Side-chain changes in a nanobody designed against a bacterial toxin

The target was a bacterial toxin, or possibly one domain of it, with the sequence: MLKYRLTEEAKEDLRRIYEYGYKEFGENLADEYFHSFFEAFIKIAESPLIYQSVDNIRLGYKRCPHRSDVIYYRINQDTIEIMAIIGGQDTDVWL

The starting binder was a nanobody (VHH) of 112 residues: EVQLVESGGGLVQAGGSLRLSCVASGITISDDIMAWYRQPPGNERDWVATIFDDQTTYADSVKGRFTVSRDNAKNTLYLQMNSLEPEDTATYYCWDLNTFIWGQGTLVTVSS

The two are predicted to dock like this:
Amino acid sequence: MLKYRLTEEAKEDLRRIYEYGYKEFGENLADEYFHSFFEAFIKIAESPLIYQSVDNIRLGYKRCPHRSDVIYYRINQDTIEIMAIIGGQDTDVWL
Amino acid sequence: EVQLVESGGGLVQAGGSLRLSCVASGITISDDIMAWYRQPPGNERDWVATIFDDQTTYADSVKGRFTVSRDNAKNTLYLQMNSLEPEDTATYYCWDLNTFIWGQGTLVTVSS
Repeated sequence: MLKYRLTEEAKEDLRRIYEYGYKEFGENLADEYFHSFFEAFIKIAESPLIYQSVDNIRLGYKRCPHRSDVIYYRINQDTIEIMAIIGGQDTDVWL
Repeated sequence: EVQLVESGGGLVQAGGSLRLSCVASGITISDDIMAWYRQPPGNERDWVATIFDDQTTYADSVKGRFTVSRDNAKNTLYLQMNSLEPEDTATYYCWDLNTFIWGQGTLVTVSS
């Protein structure tokens, strides 16, 4: 099971998602959703190769859907790097 | 070598308080995503609380009663548990979510 780390961009994505969830749905749902990302990162670390490659977007990246968002990551040596967390419709902007 | 060692568990009456400690060695936890989980007897581990930078989040069942914090100078994570209920009876574990290291756990028993 590989270690993982978040880039500064991914950390900011998480903060944005939490702030949005807090405003729109309240603290309880925002807290639960925020924590659920760390469970998703663990699942990625357990089986990092099973998720879809997205080389057409960014070379070496993979994507893991998580509820209404998508986790983009890459494998750098023995570490999984969580690169971005983007809402499903925001993929077009990312491209 | 990374170790997480929990302490502070024990027997407490309902309505009481306990503070759990998780002392880390081999890593500095100030930048890590840290969590408390608990395992009630005969059940799976349940998430309790997470600390990410200065941001803290809590499971609905403990919100308002439990507070997670850390003391970077002591390399220690804390869980302050107030207004304890019998349903809080469990073995409590700290977990480094970046390295996947678990502590050995500390038992909390809340009596009626």

The site was largely helical. The nanobody's CDR2 lay against target residues K11, R15, Y18, D31 and F34, while its framework met E27, N28, D31 and H35. CDR1 touched the target's F38, and CDR3 reached F38, I42 and the N-terminal segment around Y4. Residues are numbered sequentially along each chain, not by an antibody scheme. All structures and all gains or losses in binding were computational predictions, and none was checked by experiment. Every change was made to the nanobody and judged against the current lead, the best design up to that point.

Trial 1. The CDR3 change L97→N scored far above the starting design. Leucine had packed against the target's F38 and hydrogen-bonded through its backbone to Y4, whereas asparagine only packed against Y4. Elsewhere, the binder's Y37 lost its hydrogen bond to target H35, and binder F52 and W95 lost touch with L14 and I42 respectively. These losses do not explain the gain, although a compact polar amide may suit this spot better than leucine. The variant became the current lead.

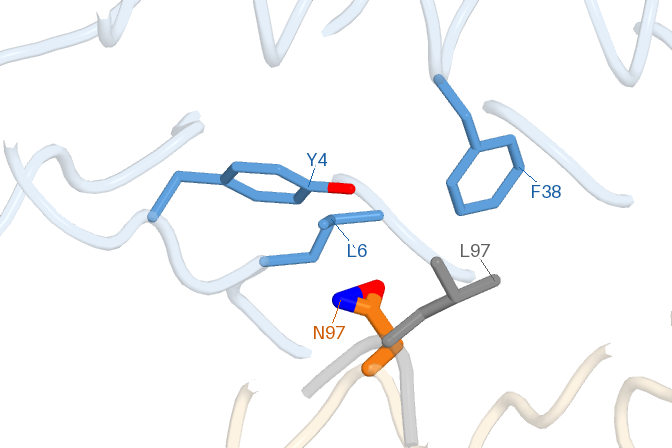
L97→N near target Y4, L6 and F38, with the old side chain in gray, the new one in orange and target residues in blue. In every panel, a dashed line is a polar contact in that particular model; the text counts only contacts that most of the models share.

Trial 2. N97→E scored far below the current lead. Asparagine had rested on the target's Y4, but with glutamate no reliable complex was predicted. A longer, charged side chain may be costly to shield from water beside an aromatic surface.

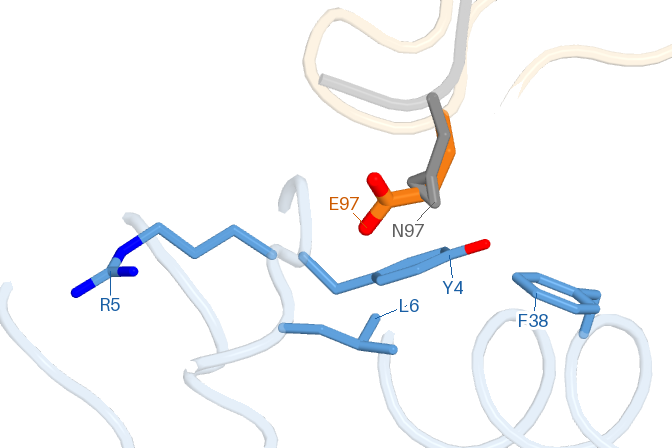
N97→E with target Y4, R5, L6 and F38.

Trial 3. With N97→P, the design scored well below the current lead. The model could not place the binder with confidence, so the fate of the contact with target Y4 was unknown. Proline has neither a side-chain amide nor a backbone NH, and it may have distorted CDR3.

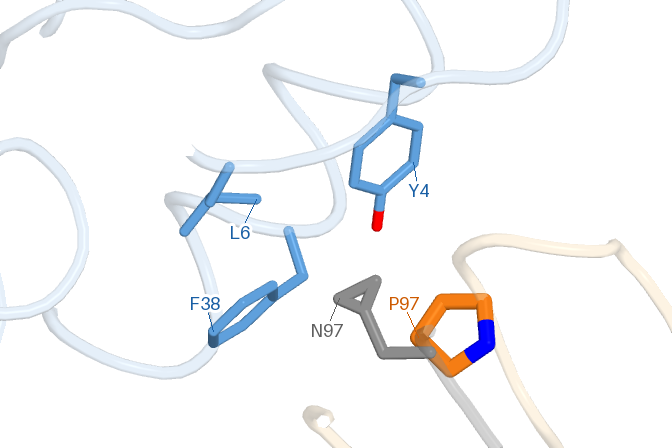
N97→P beside target Y4, L6 and F38.

Trial 4. Y58→F, in CDR2, scored about level with the current lead. Both residues hydrogen-bonded to the target's D31 through their backbone, which suggests that the tyrosine hydroxyl contributed little. Binder F100 lost its contact with target M1 at no evident cost. Tyrosine was kept.

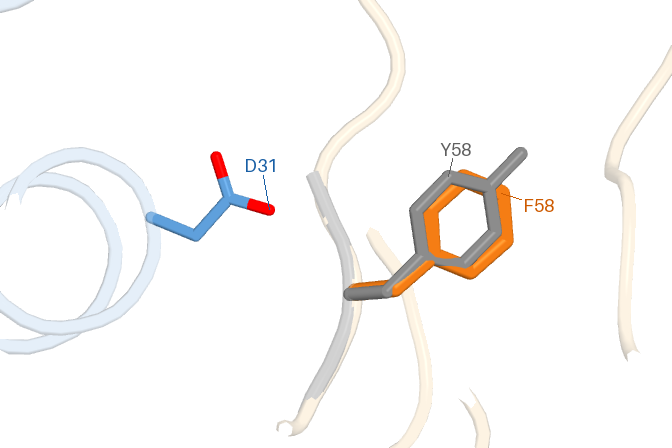
Y58→F next to target D31.

Trial 5. Together, N97→I and F100→Y scored far below the current lead. These CDR3 positions had covered the target's N-terminal segment, N97 on Y4 and F100 on M1, K3 and Y4, and the variant had no dependable binding mode. Either the branched hydrophobic residue or the added hydroxyl could have been responsible.

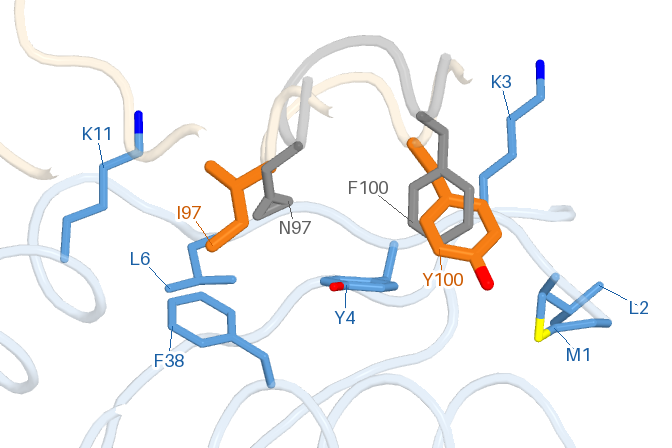
N97→I and F100→Y among target M1, K3, Y4 and F38.

Trial 6. The change N97→F scored a long way below the current lead. A phenyl ring could in principle stack on the target's Y4, where asparagine had lain, but no credible arrangement emerged. The ring was possibly too bulky for the space.

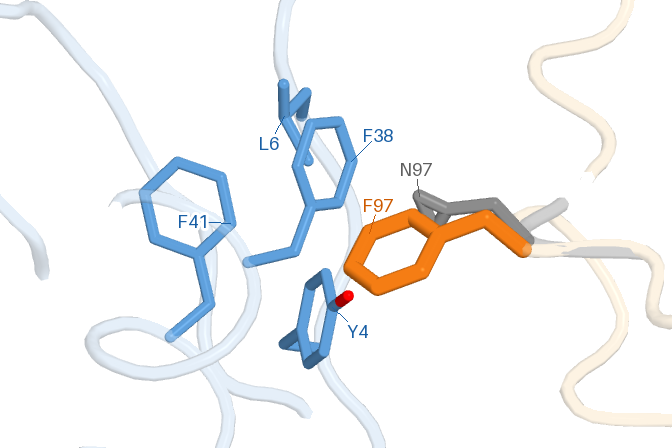
N97→F with target Y4, L6, F38 and F41.

Trial 7. N97→R scored far below the current lead. In place of asparagine's contact with target Y4 there was only an uncertain placement of the binder. Both charges had now fared badly here, so length or charge as such seemed a likelier problem than the sign of the charge.

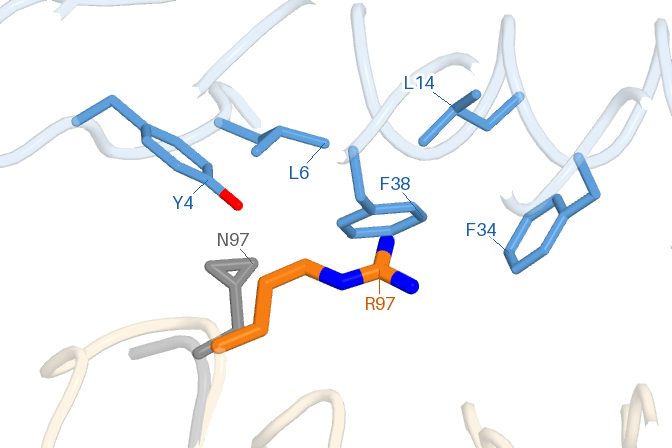
N97→R with target Y4, L6, F34 and F38.

Trial 8. A design carrying F52→Y in CDR2 and F100→L in CDR3 scored well below the current lead. F52 had packed against the target's K11 and F34, and F100 against M1, K3 and Y4. The variant could not be positioned reliably, and the effect of adding a hydroxyl to one ring could not be separated from that of removing the other ring.

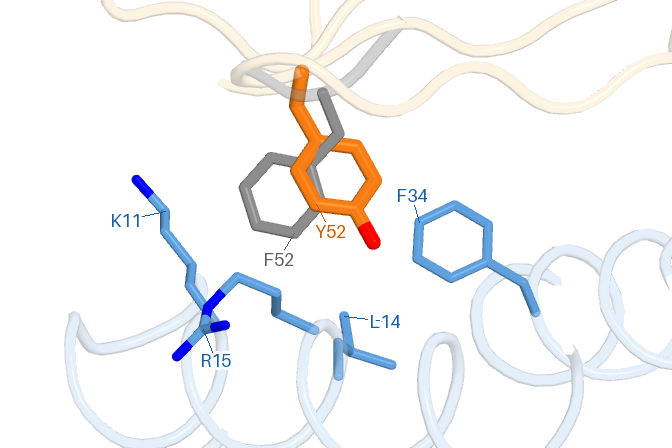
F52→Y near target K11, L14, R15 and F34.

Trial 9. On its own, F52→K scored far below the current lead. The ring that had lain against target K11 and F34 was gone, and no convincing complex was found. Lysine probably filled this space poorly while bringing a positive charge near the target's K11 and R15.

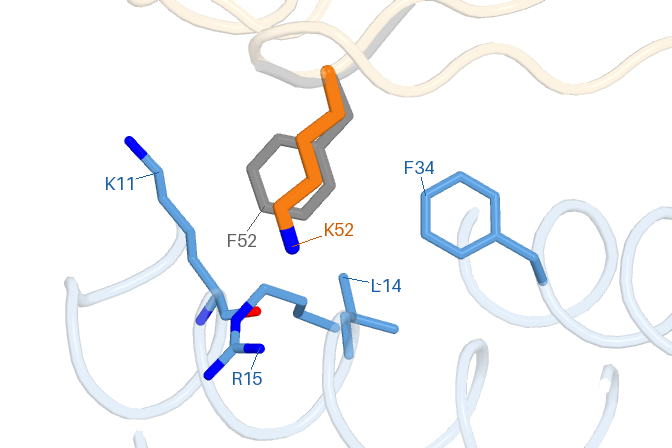
F52→K with target K11, L14, R15 and F34.

Trial 10. In CDR1, I33→M scored far below the current lead. Isoleucine had touched only the target's F38, whereas methionine also reached Y4 and F41. Binder T50 and N97 gained packing on F38 too, and N97 hydrogen-bonded to its backbone. The richer contacts do not account for the result, and were no guarantee of stronger predicted binding.

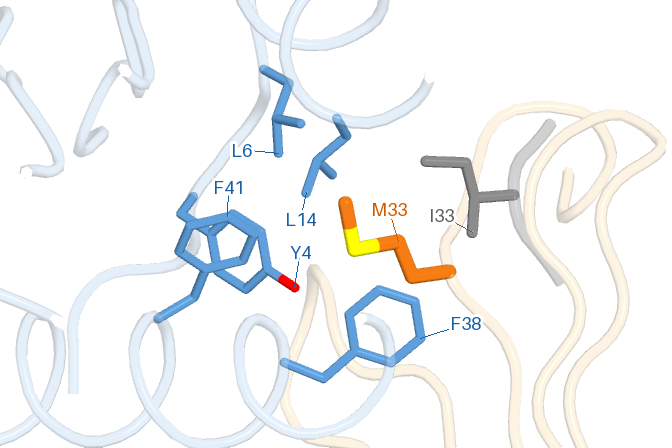
I33→M among target Y4, F38 and F41.

Trial 11. I33→F scored well below the current lead. The ring extended isoleucine's contact with target F38 to L6, L14 and F34. Binder T50 and N97 gained F38, and F100 exchanged K3 for I42. Although the hydrophobic match looked reasonable, a large residue here may have strained the surrounding fit.

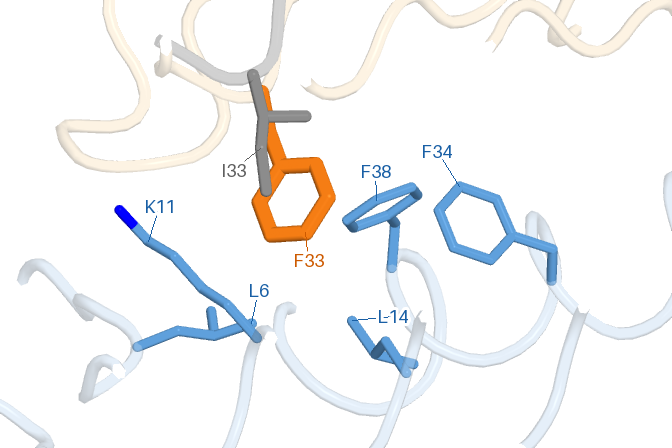
I33→F among target L6, L14, F34 and F38.

Trial 12. The pair T50→S and N97→S scored far below the current lead. T50, in CDR2, had only grazed the target's F34, while N97 had packed on Y4, and with two serines the predicted complex was unreliable. Being small and polar may not be enough at position 97, but the loss of threonine's methyl group could also have mattered.

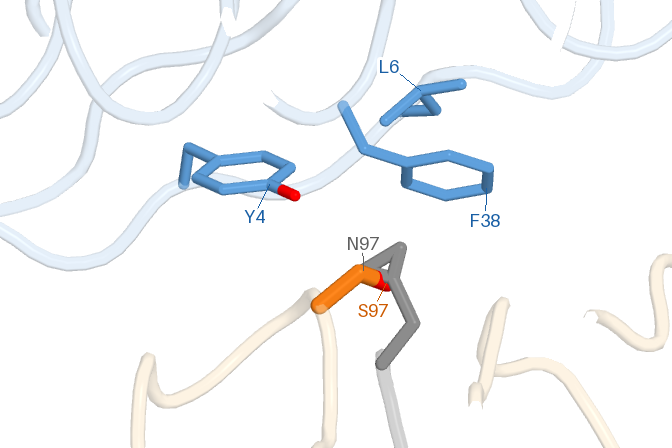
N97→S near target Y4, L6 and F38.

Trial 13. With Y58→E, the design scored far below the current lead. The backbone hydrogen bond to target D31 survived, but the new carboxylate sat close to the acidic E27 and D31. Binder K63 also went from hydrogen-bonding with target N28 to merely touching it. Since neutral phenylalanine had been tolerated, charge repulsion was the likely cause.

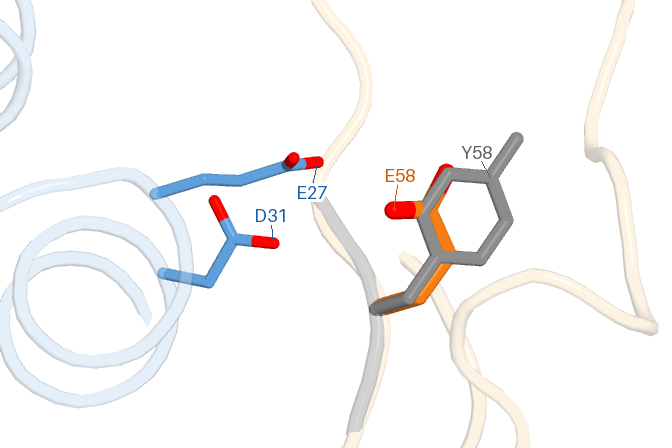
Y58→E beside target E27 and D31.

Trial 14. The CDR2 change T57→K scored well below the current lead. Lysine packed against the same target residues as threonine, Y18, D31 and F34, without forming a salt bridge to D31. Binder W47 and D60 gained packing on D31 and N28 respectively, while Q55 lost Y18. An unpaired charge between aromatic residues may have been the cost.

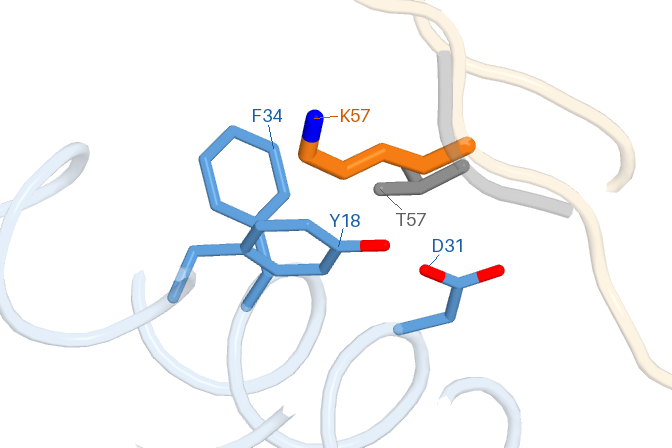
T57→K with target Y18, D31 and F34.

Trial 15. I33→L scored far below the current lead. Isoleucine had rested on the target's F38, yet its isomer gave no trustworthy complex. As the two differ only in branching, position 33 appeared sensitive to shape as well as size.

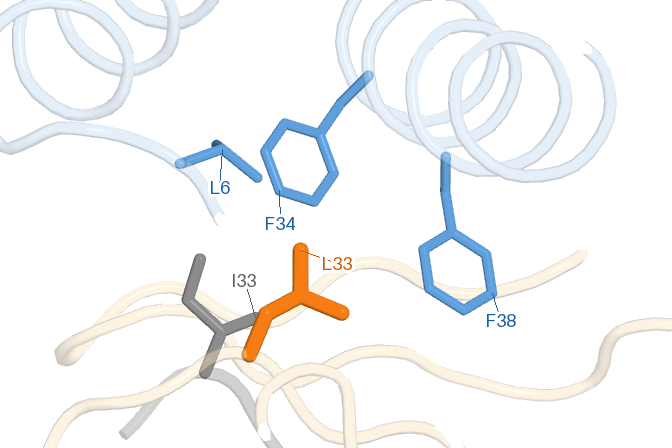
I33→L near target L6, F34 and F38.

Trial 16. Combined, I33→P and F100→N scored above the current lead, and both were carried forward. Proline kept the contact with target F38, while N100 kept M1, gave up K3 and Y4, and gained I42. The binder shifted on the target, so that its Y37 hydrogen-bonded to H35 and E39, W47 packed on D31, and T57 left Y18. The two smaller residues may have let the framework settle more favorably against the helix, but neither was tested alone.

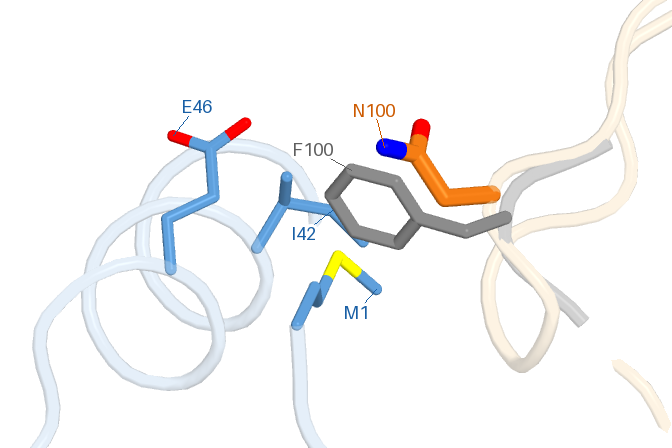
F100→N with target M1, I42 and E46.

Trial 17. F52→Y with T57→I scored about the same as the current lead. Tyrosine retained the target's F34 and F38 but lost phenylalanine's contact with K11. Isoleucine added H35 to threonine's contacts with D31 and F34, and binder N97 gained I42. Tyrosine at 52 was thus acceptable in this setting, though the two changes may have offset each other. Neither was kept.

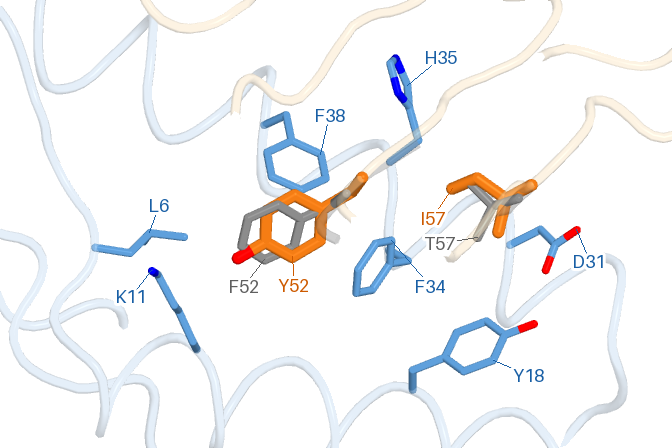
F52→Y and T57→I with target K11, D31, F34, H35 and F38.

Trial 18. In CDR2, D53→E scored above the current lead and was adopted. Aspartate had been only just in contact with the target's R15, whereas glutamate formed salt bridges with both K11 and R15. Binder T50 also gained packing on H35, and N97 on I42. The extra methylene probably brought the carboxylate within reach of both basic residues.

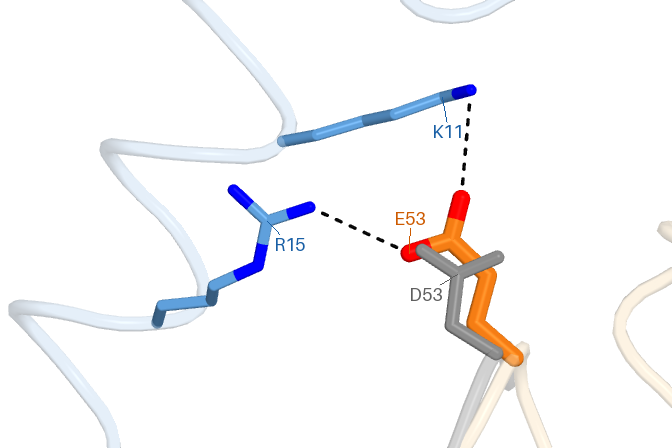
D53→E next to target K11 and R15.

Trial 19. F52→P scored far below the current lead. Phenylalanine had lain among the target's L6, K11, F34 and F38, and with proline the binder's position was left in doubt. Proline probably could not fill that space and may also have altered the CDR2 backbone.

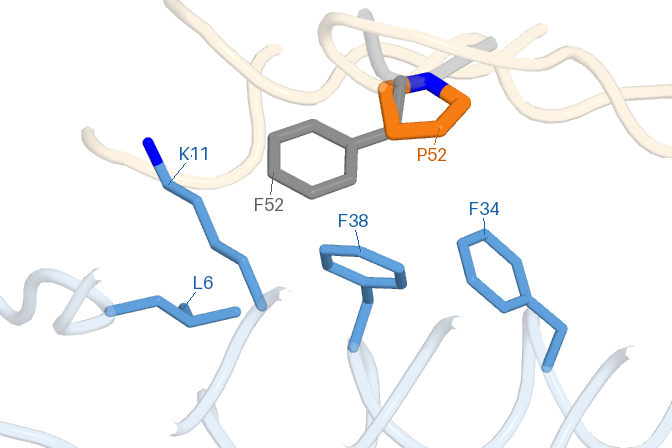
F52→P with target L6, K11, F34 and F38.

The best design overall came from trial 18 and carried I33→P, D53→E, L97→N and F100→N. It scored far above the starting design, with a confidently predicted interface. Its sequence was: EVQLVESGGGLVQAGGSLRLSCVASGITISDDPMAWYRQPPGNERDWVATIFEDQTTYADSVKGRFTVSRDNAKNTLYLQMNSLEPEDTATYYCWDNNTNIWGQGTLVTVSS

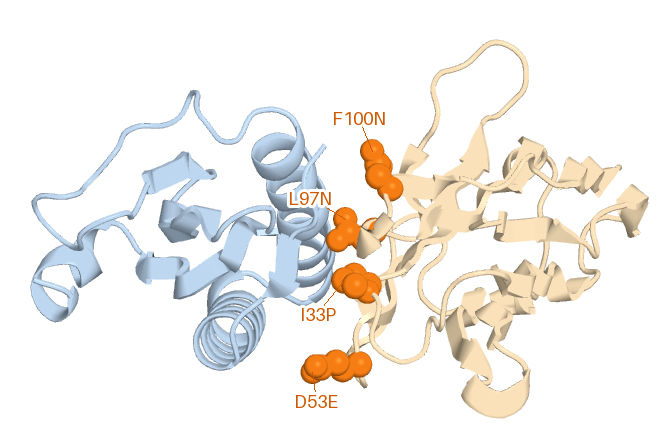
The final complex, with the target in pale blue, the binder in pale orange and side chains that differ from the start as orange spheres.

Against this target, the predictions favored a closely fitted cover for F34, H35 and F38, bordered by matched polar groups. Binder position 52 was best served by an aromatic ring, and position 53 by an acid long enough to reach target K11 and R15. At 97 the preference was for asparagine, which in the final model hydrogen-bonded to target Y4 and the backbone of F38. Compact proline at 33 and asparagine at 100 were favored as a pair, and neutral residues suited 57 and 58. The framework was never varied but supplied much of the modelled interface, with binder Y37 and W47 on target H35, D60 on N28, and K63 paired with D31.

The predictions argued against methionine, phenylalanine or leucine at binder position 33, lysine or proline at 52, and charged, bulky or proline residues at 97. They also disfavored lysine at 57 and an acid at 58, beside the target's E27 and D31. Side-chain shape and charge placement appeared to matter more than the number of contacts.